Student: A tyrosine on a loop near the target's N-terminus sits among several of the antibody's side chains. What surrounds it? The target is an addiction module antitoxin from Pseudomonadota, or possibly one domain of it.

Target: MNEPLLDYDPASALRDPQAIALFMADAFETGDAGYIAKALGVVARAKGMTELAHETGLSREQLYRSFSEKGNPTLKTLLAVMRALGLDMTARVHGAS

Starting antibody Fv: VH: QVQLVQSGAEVRKPGASVTVSCKTSGYTFTDHDIVWVRQAPGQGLEWMGVINPNSDKTYFAQKFKGRVTLTRDTSTSTVFMELSSLRSDDTAIYYCARIVLYVIRGRIFTSFDFWGQGTLVTVSS VL: DIVMTQSPLSLPVTPGEAASISCRSSQSLLAIIGYNALDWYLQKPGQSPQLLIYLASNRYTGVPHRFSGSGSGTEFTLKISRVEAEDVGVYYCMQSRRNFTFGQGTKVEIK

Here is the predicted structure of the unmutated complex.
Amino acid sequence: MNEPLLDYDPASALRDPQAIALFMADAFETGDAGYIAKALGVVARAKGMTELAHETGLSREQLYRSFSEKGNPTLKTLLAVMRALGLDMTARVHGAS
Amino acid sequence: QVQLVQSGAEVRKPGASVTVSCKTSGYTFTDHDIVWVRQAPGQGLEWMGVINPNSDKTYFAQKFKGRVTLTRDTSTSTVFMELSSLRSDDTAIYYCARIVLYVIRGRIFTSFDFWGQGTLVTVSS
Amino acid sequence: DIVMTQSPLSLPVTPGEAASISCRSSQSLLAIIGYNALDWYLQKPGQSPQLLIYLASNRYTGVPHRFSGSGSGTEFTLKISRVEAEDVGVYYCMQSRRNFTFGQGTKVEIK
Repeated sequence: MNEPLLDYDPASALRDPQAIALFMADAFETGDAGYIAKALGVVARAKGMTELAHETGLSREQLYRSFSEKGNPTLKTLLAVMRALGLDMTARVHGAS
Repeated sequence: QVQLVQSGAEVRKPGASVTVSCKTSGYTFTDHDIVWVRQAPGQGLEWMGVINPNSDKTYFAQKFKGRVTLTRDTSTSTVFMELSSLRSDDTAIYYCARIVLYVIRGRIFTSFDFWGQGTLVTVSS
Repeated sequence: DIVMTQSPLSLPVTPGEAASISCRSSQSLLAIIGYNALDWYLQKPGQSPQLLIYLASNRYTGVPHRFSGSGSGTEFTLKISRVEAEDVGVYYCMQSRRNFTFGQGTKVEIK
């Protein structure tokens, strides 16, 4: 019986700044904190959890907890991670096109 | 401009190994995965494997598992494909290509937007 | 593995006429959100492949409007409305739904 190969996971290439911004914009539009935390986790893993931990000063364990569906990162943690991912935070009117 | 420039043509005997390099420029090397695709003379295209140049994670087509090694050097923005235990039917043009993503409503799709010029590897006794 | 089958494999055309290339997949390429993971590539004589169409119907940057892609699920078509001499080469469809698989190629030649 042959050992199964891993299929290519295109999320692994989610490191291009434009692709990251589009992916996270879609997540933020949901307004769902759990989904947003999970989406940040996808981007963080694609960039590299060890390097992200170094850049933010957070432990890998703390990052994994913060970016699970049940995670509730502090505002400081969220901002530190977004800056490390090359993202800015802004606001617009809810429901605007 | 994005460019992928490959090393020159190679001639090898059966049983040997060959390494083809692919030097990238015009973009951040670690932001995109690189796929390797080959084309035997007069034949179609087949994918061989993908490397994530950021994490060094690799993926392989079943046909090439165990014979292909993909590596990279971030200091030179270069990926390398080594094919071992060469056979005469490994004679082909080998291409590297950049994977680009399309993100639509949280779903991710991929295309190969820039290709290297190709490297002819000839395996003959 | 998803198998991609092209037809015809050889397509001689007269300049100025339309050309049509079919691609069939062994499994659906349609994602839940309504997009198909299918590309078309052109390999001109002596050149590397180049991306023409992504997501079944979107023209890549710089691709002339005479190229159009259509289809969904398991059947796809690339059309060239008025073939020009520079359009000769081998056309490949490729699925990216699960890993990557190319069709056998369709060689377009001037006749």

Tutor: That is Tyr8, in a site running from loop residues Asp7, Arg15 and Asp16 to helical Leu22, Phe23 and Asp26. Every structure and outcome here is computed, not measured. H: and L: mark the antibody's heavy and light chains, each numbered sequentially; unprefixed residues are the target's.

Student: The first round makes H:Asn52 to Ile, H:Asn54 to Gln and L:Asn99 to Ala. Does binding increase, decrease or hold?

Tutor: It is predicted to decrease, and no reliable complex emerges. The CDR-H2 asparagines hydrogen-bond to Arg15 and the Lys47 backbone, and L:Asn99 in CDR-L3 to Asp7 and the Tyr8 backbone. Ile and Ala lack polar side chains, a plausible cause. The start remains the running best.

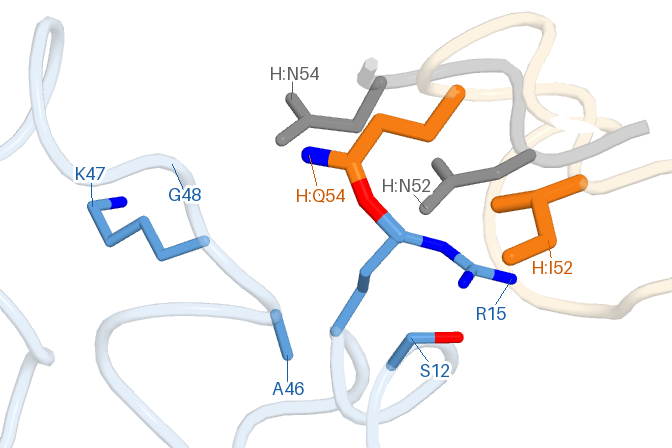
H:Asn52 to Ile and H:Asn54 to Gln near Arg15 and Lys47, with old side chains gray, new ones orange and target residues blue. Dashes in these pictures mark polar contacts in a single prediction; a bond that most other predictions lack is treated as absent in the text.

Student: Are H:Val50 to Thr, H:Val103 to Thr and H:Arg105 to Gln expected to enhance or reduce affinity?

Tutor: Expected to do neither, so they are dropped. H:Thr50 still lies against Tyr8. In CDR-H3, H:Thr103 gives up Ala19 and Leu22 but hydrogen-bonds to the Phe23 backbone, perhaps compensating. Position 105 holds Asp26 through its backbone, which Gln also supplies.

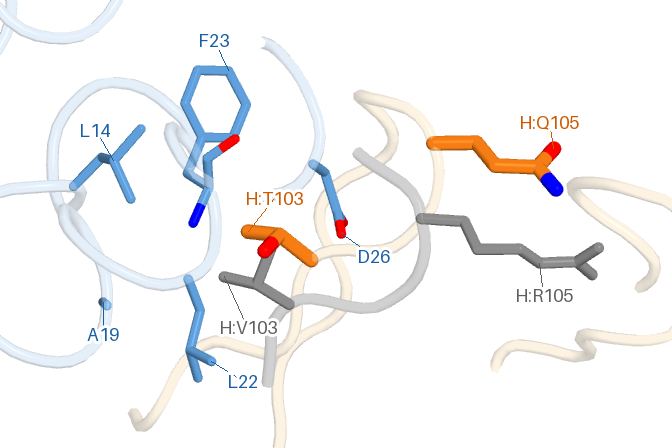
H:Val103 to Thr and H:Arg105 to Gln near Phe23 and Asp26.

Student: How would you describe the impact of H:Thr30 to Arg and H:His32 to Tyr, in CDR-H1?

Tutor: Positive, the model predicts, and both carry forward. H:Arg30 keeps the backbone hydrogen bond to Arg15. Where His only rested against Asp16, the longer Tyr adds a hydrogen bond, and H:Tyr59 gains one to Ser12. Neither edit can claim sole credit.

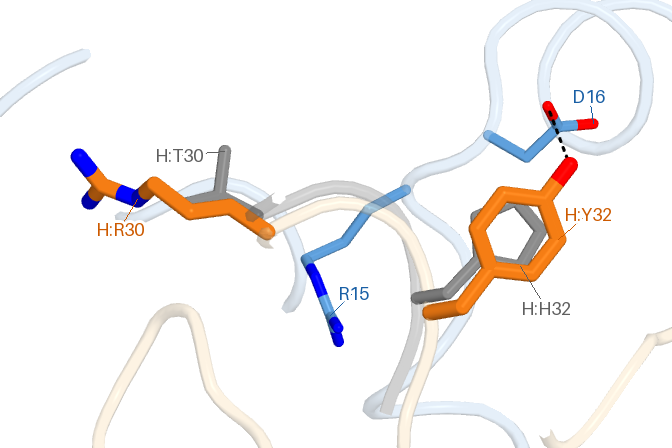
H:Thr30 to Arg and H:His32 to Tyr beside Arg15 and Asp16.

Student: Are H:Arg30 to Asp and L:Phe100 to Leu bad news?

Tutor: Yes, very bad for predicted binding, with no dependable placement of the antibody. L:Phe100 lies against Tyr8, and Leu may cover that ring less well. Reversing the charge at position 30, whose backbone holds Arg15, could also contribute.

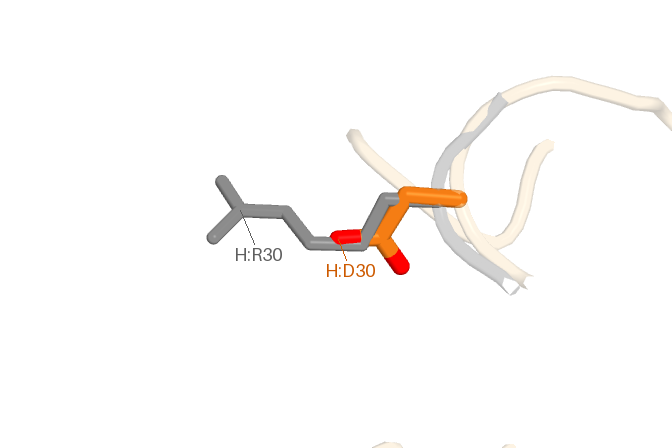
H:Arg30 to Asp, with no target residue near enough to draw.

Student: Are H:Asp31 to Asn and H:Tyr32 to Asp an improvement or a regression over the running best?

Tutor: A predicted regression. H:Asn31 removes a like charge near Asp16 but loses touch with Arg15. H:Asp32 abandons Asp16, plausibly being too short and repelled by it. H:Tyr59 loses its Ser12 bond, though H:Asn52 gains one to that residue's backbone.

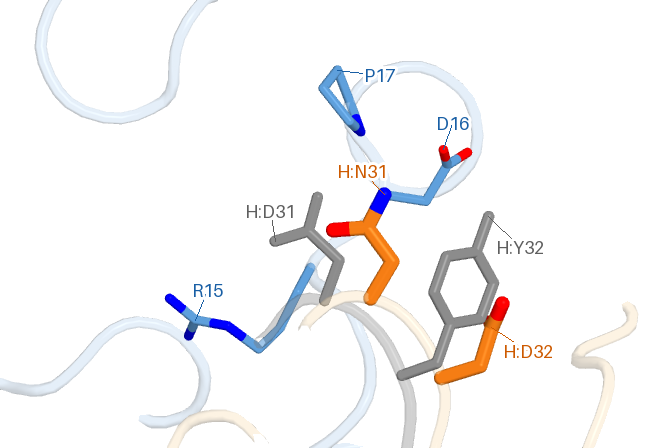
H:Asp31 to Asn and H:Tyr32 to Asp near Arg15 and Asp16.

Student: Are H:Val103 to Ile and L:Ala31 to Glu tolerated without loss of affinity?

Tutor: Yes, and predicted affinity even improves, so both are kept. Ile meets the same Ala19, Leu22 and Phe23, perhaps filling that hydrophobic patch more fully. Position 31 in CDR-L1 makes no lasting contact either way, but its contribution can't be excluded.

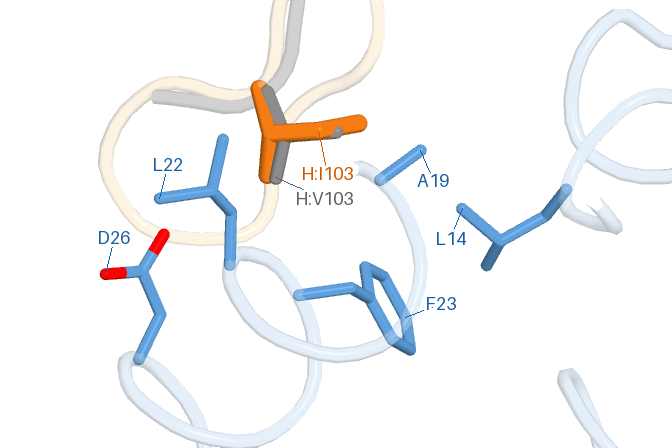
H:Val103 to Ile against Ala19, Leu22 and Phe23.

Student: How would you classify the effect of H:Asn52 to Tyr and H:Leu101 to Ala?

Tutor: Predicted binding decreases sharply. H:Tyr52 still touches Arg15 but hydrogen-bonds to Ser12 instead. H:Leu101 in CDR-H3 covers Ala13 and Leu14, whereas Ala only grazes Ala13, probably leaving a gap. H:Asp33 also stops packing against Tyr8, and H:Asn54 against Arg15.

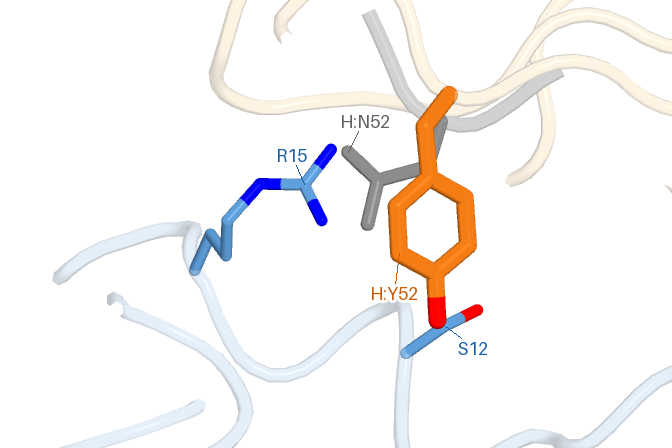
H:Asn52 to Tyr beside Ser12 and Arg15.

Student: Should H:Asp31 to Trp, H:Thr110 to Trp and L:Asn99 to Tyr enhance or reduce affinity?

Tutor: They are expected to reduce it greatly, and the model cannot settle on a complex. Three large rings replace small residues that touch Arg15 and Asp16, Pro10, and Asp7, respectively. Crowding is a reasonable guess.

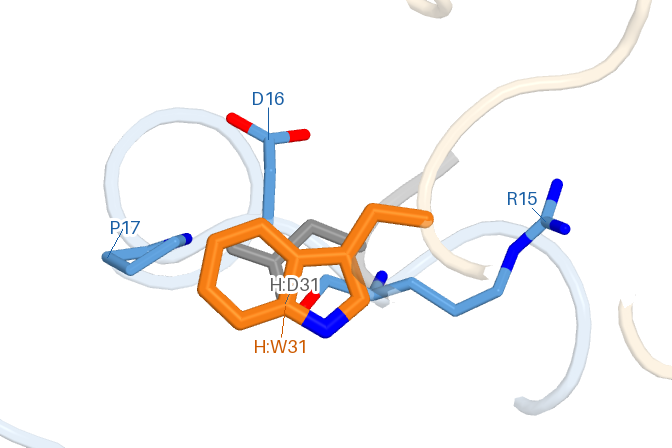
H:Asp31 to Trp near Arg15, Asp16 and Pro17.

Student: What is the impact of H:Thr110 to Val, H:Ser111 to Gly and L:Ile32 to Phe?

Tutor: Most likely positive, by the prediction, and all three join the running best. H:Val110 in CDR-H3 keeps the Pro10 contact, swapping a hydroxyl for a methyl that may suit proline's nonpolar ring. The other two positions make no sustained contact, so any effect there is presumably indirect.

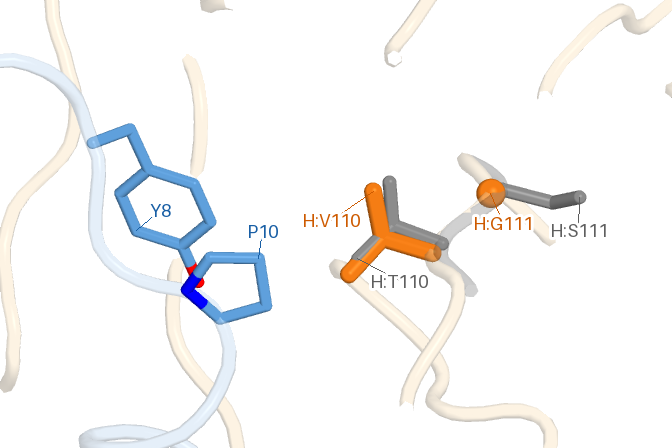
H:Thr110 to Val and H:Ser111 to Gly near Tyr8 and Pro10.

Student: Do H:Asp56 to Gly, L:Ile33 to Glu and L:Asn58 to Lys spell trouble?

Tutor: No, the prediction is neither good nor bad, and they aren't kept. None of these CDR positions steadily engages the target before or after, which fits their apparent indifference to charge.

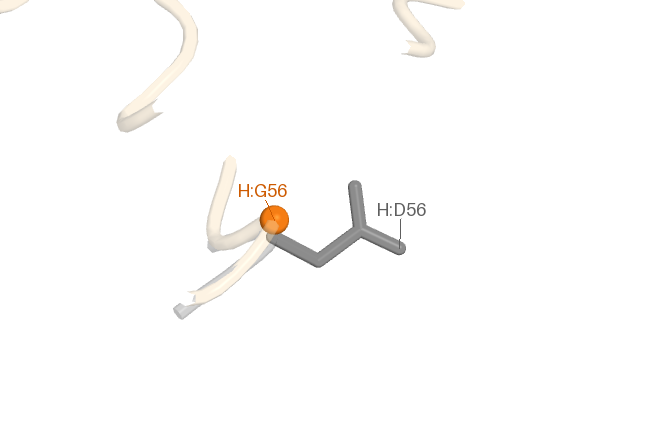
H:Asp56 to Gly, with no target residue within drawing range.

Student: Is the variant with H:Tyr32 to Phe and L:Asn99 to Asp a step up or down?

Tutor: Neither; it is predicted to perform on par, so the running best stands. Phe stays against Asp16 without the hydrogen bond, suggesting the ring matters more than the hydroxyl. L:Asp99 keeps the bond to the Tyr8 backbone but sets a like charge beside Asp7, and L:Arg98 loses its salt bridge there, at little apparent cost.

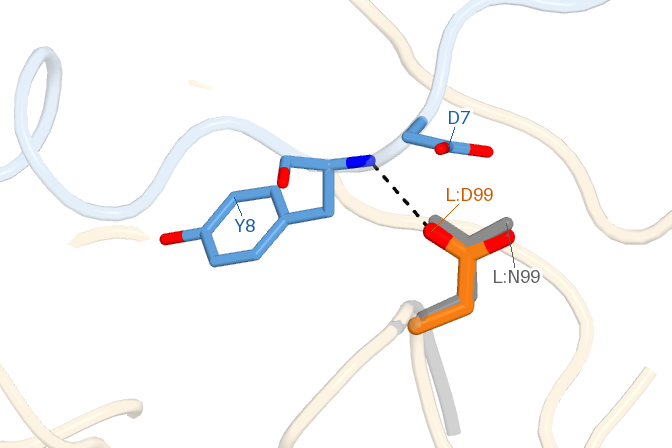
L:Asn99 to Asp beside Asp7 and Tyr8.

Student: Are H:Asp31 to Glu, H:Ile99 to Val and H:Leu101 to Ser tolerated?

Tutor: No, predicted affinity is lost. Glu additionally reaches Pro17, but H:Val99 only brushes Tyr8, and H:Ser101 keeps Ala13 without Leu14. H:Tyr32 and H:Asp33 rearrange their contacts too. As with Ala at 101, shrinking the hydrophobic side chains of CDR-H3 may loosen the fit.

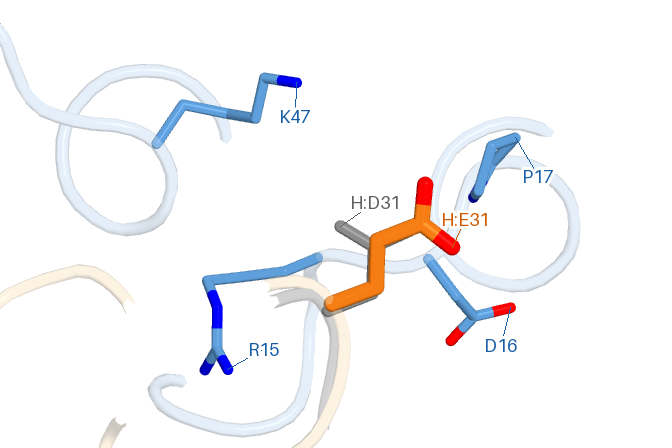
H:Asp31 to Glu near Arg15, Asp16 and Pro17.

Student: With H:Asp33 to Arg and H:Pro53 to Lys, does binding rise, fall or stay level?

Tutor: It falls steeply in the prediction, and the antibody shifts position. H:Asp33 hydrogen-bonds to Tyr8 and forms a salt bridge with Arg15; Arg does neither and would likely repel Arg15. New salt bridges, H:Lys53 with Asp9 and H:Arg105 with Asp26, don't make up for it.

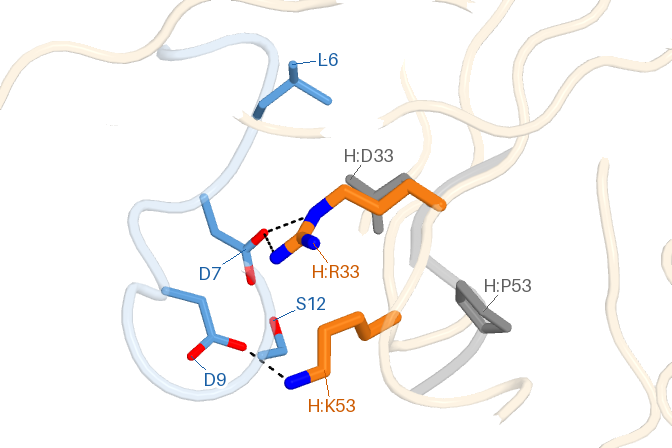
H:Asp33 to Arg and H:Pro53 to Lys near Asp7, Asp9 and Ser12, with the old binder laid onto the new pose.

Student: Would H:Asp31 to Ser and L:Asn99 to Lys strengthen or weaken affinity?

Tutor: They are expected to weaken it greatly. Ser scarcely reaches Arg15 and Asp16. Lys, despite its opposite charge, only skims Asp7 and loses both hydrogen bonds, while L:Arg98 stops packing there. Since Asp is tolerated at L:99, compact shape may count for more than charge.

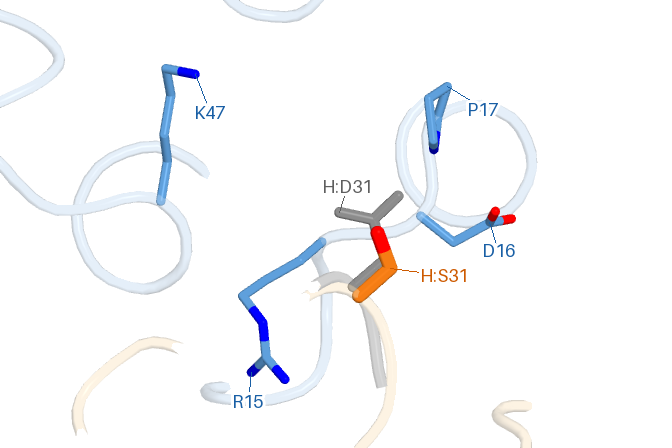
H:Asp31 to Ser near Arg15 and Asp16.

Student: What effect do H:Tyr32 to Phe, H:Ile108 to Tyr and L:Phe100 to Val have?

Tutor: Strongly negative, most likely, with no trustworthy complex predicted. H:Phe32 was tolerated earlier, so suspicion falls on the others. Tyr may overfill the CDR-H3 spot against Pro10, Ala11 and Phe23, and Val, like Leu, removes a ring from beside Tyr8.

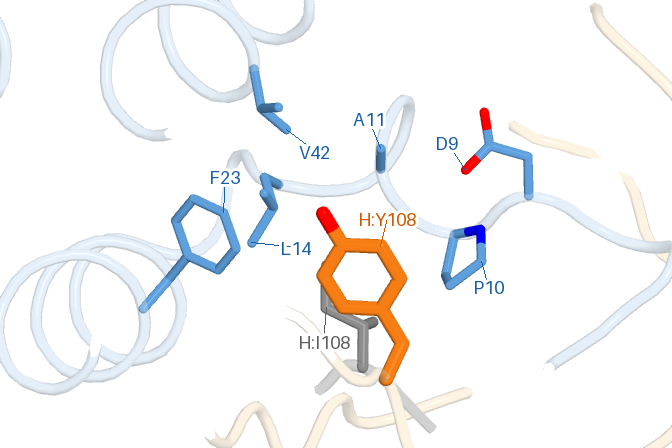
H:Ile108 to Tyr near Pro10, Ala11 and Phe23.

Student: Are H:Lys57 to Leu and L:Arg98 to Ser good or bad news?

Tutor: Neither, according to the prediction, and they are left out. Position 57 in CDR-H2 only grazes Leu6 either way. Ser gives up the salt bridge and packing with Asp7, again suggesting that this charge pair is dispensable.

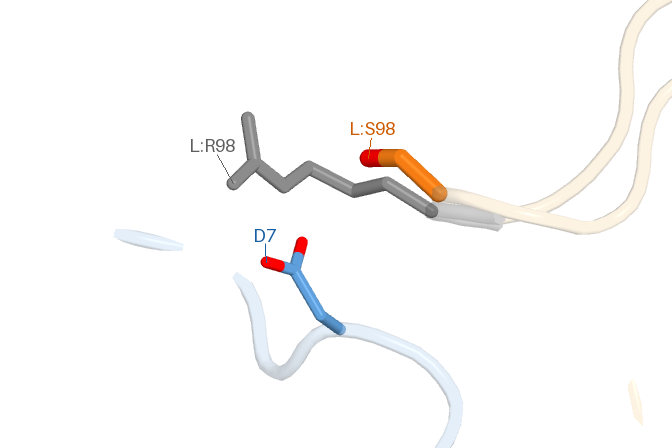
L:Arg98 to Ser near Asp7.

Student: Which design comes out best overall?

Tutor: The one from round nine, predicted to bind far better than the start, with a confidently modelled interface. It carries H:Arg30, H:Tyr32, H:Ile103, H:Val110, H:Gly111, L:Glu31 and L:Phe32.

Final design: VH: QVQLVQSGAEVRKPGASVTVSCKTSGYTFRDYDIVWVRQAPGQGLEWMGVINPNSDKTYFAQKFKGRVTLTRDTSTSTVFMELSSLRSDDTAIYYCARIVLYIIRGRIFVGFDFWGQGTLVTVSS VL: DIVMTQSPLSLPVTPGEAASISCRSSQSLLEFIGYNALDWYLQKPGQSPQLLIYLASNRYTGVPHRFSGSGSGTEFTLKISRVEAEDVGVYYCMQSRRNFTFGQGTKVEIK

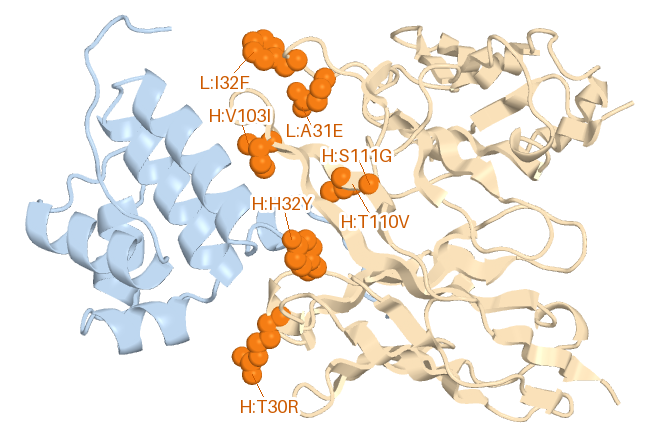
The whole final complex, with the target pale blue, the binder pale orange and side chains that differ from the start as orange spheres.

Student: So what does this target want from a binder?

Tutor: Edits came in groups, so individual roles are inferred. The predictions favor enclosing Tyr8 with H:Ile99 and an aromatic L:Phe100, while a compact Asn or Asp at L:99 bonds to its backbone. Around Arg15 they favor H:Asp33, H:Asp31 and the asparagines at H:52 and H:54, with a ring at H:32 against Asp16. The nonpolar surface from Pro10 to Phe23 suits aliphatic side chains: H:Leu101, H:Ile103, H:Ile108 and H:Val110.

They disfavor a positive charge at H:33, shrinking H:Leu101 or L:Phe100, and forcing large rings into snug positions. Extra salt bridges are no substitute for that fit.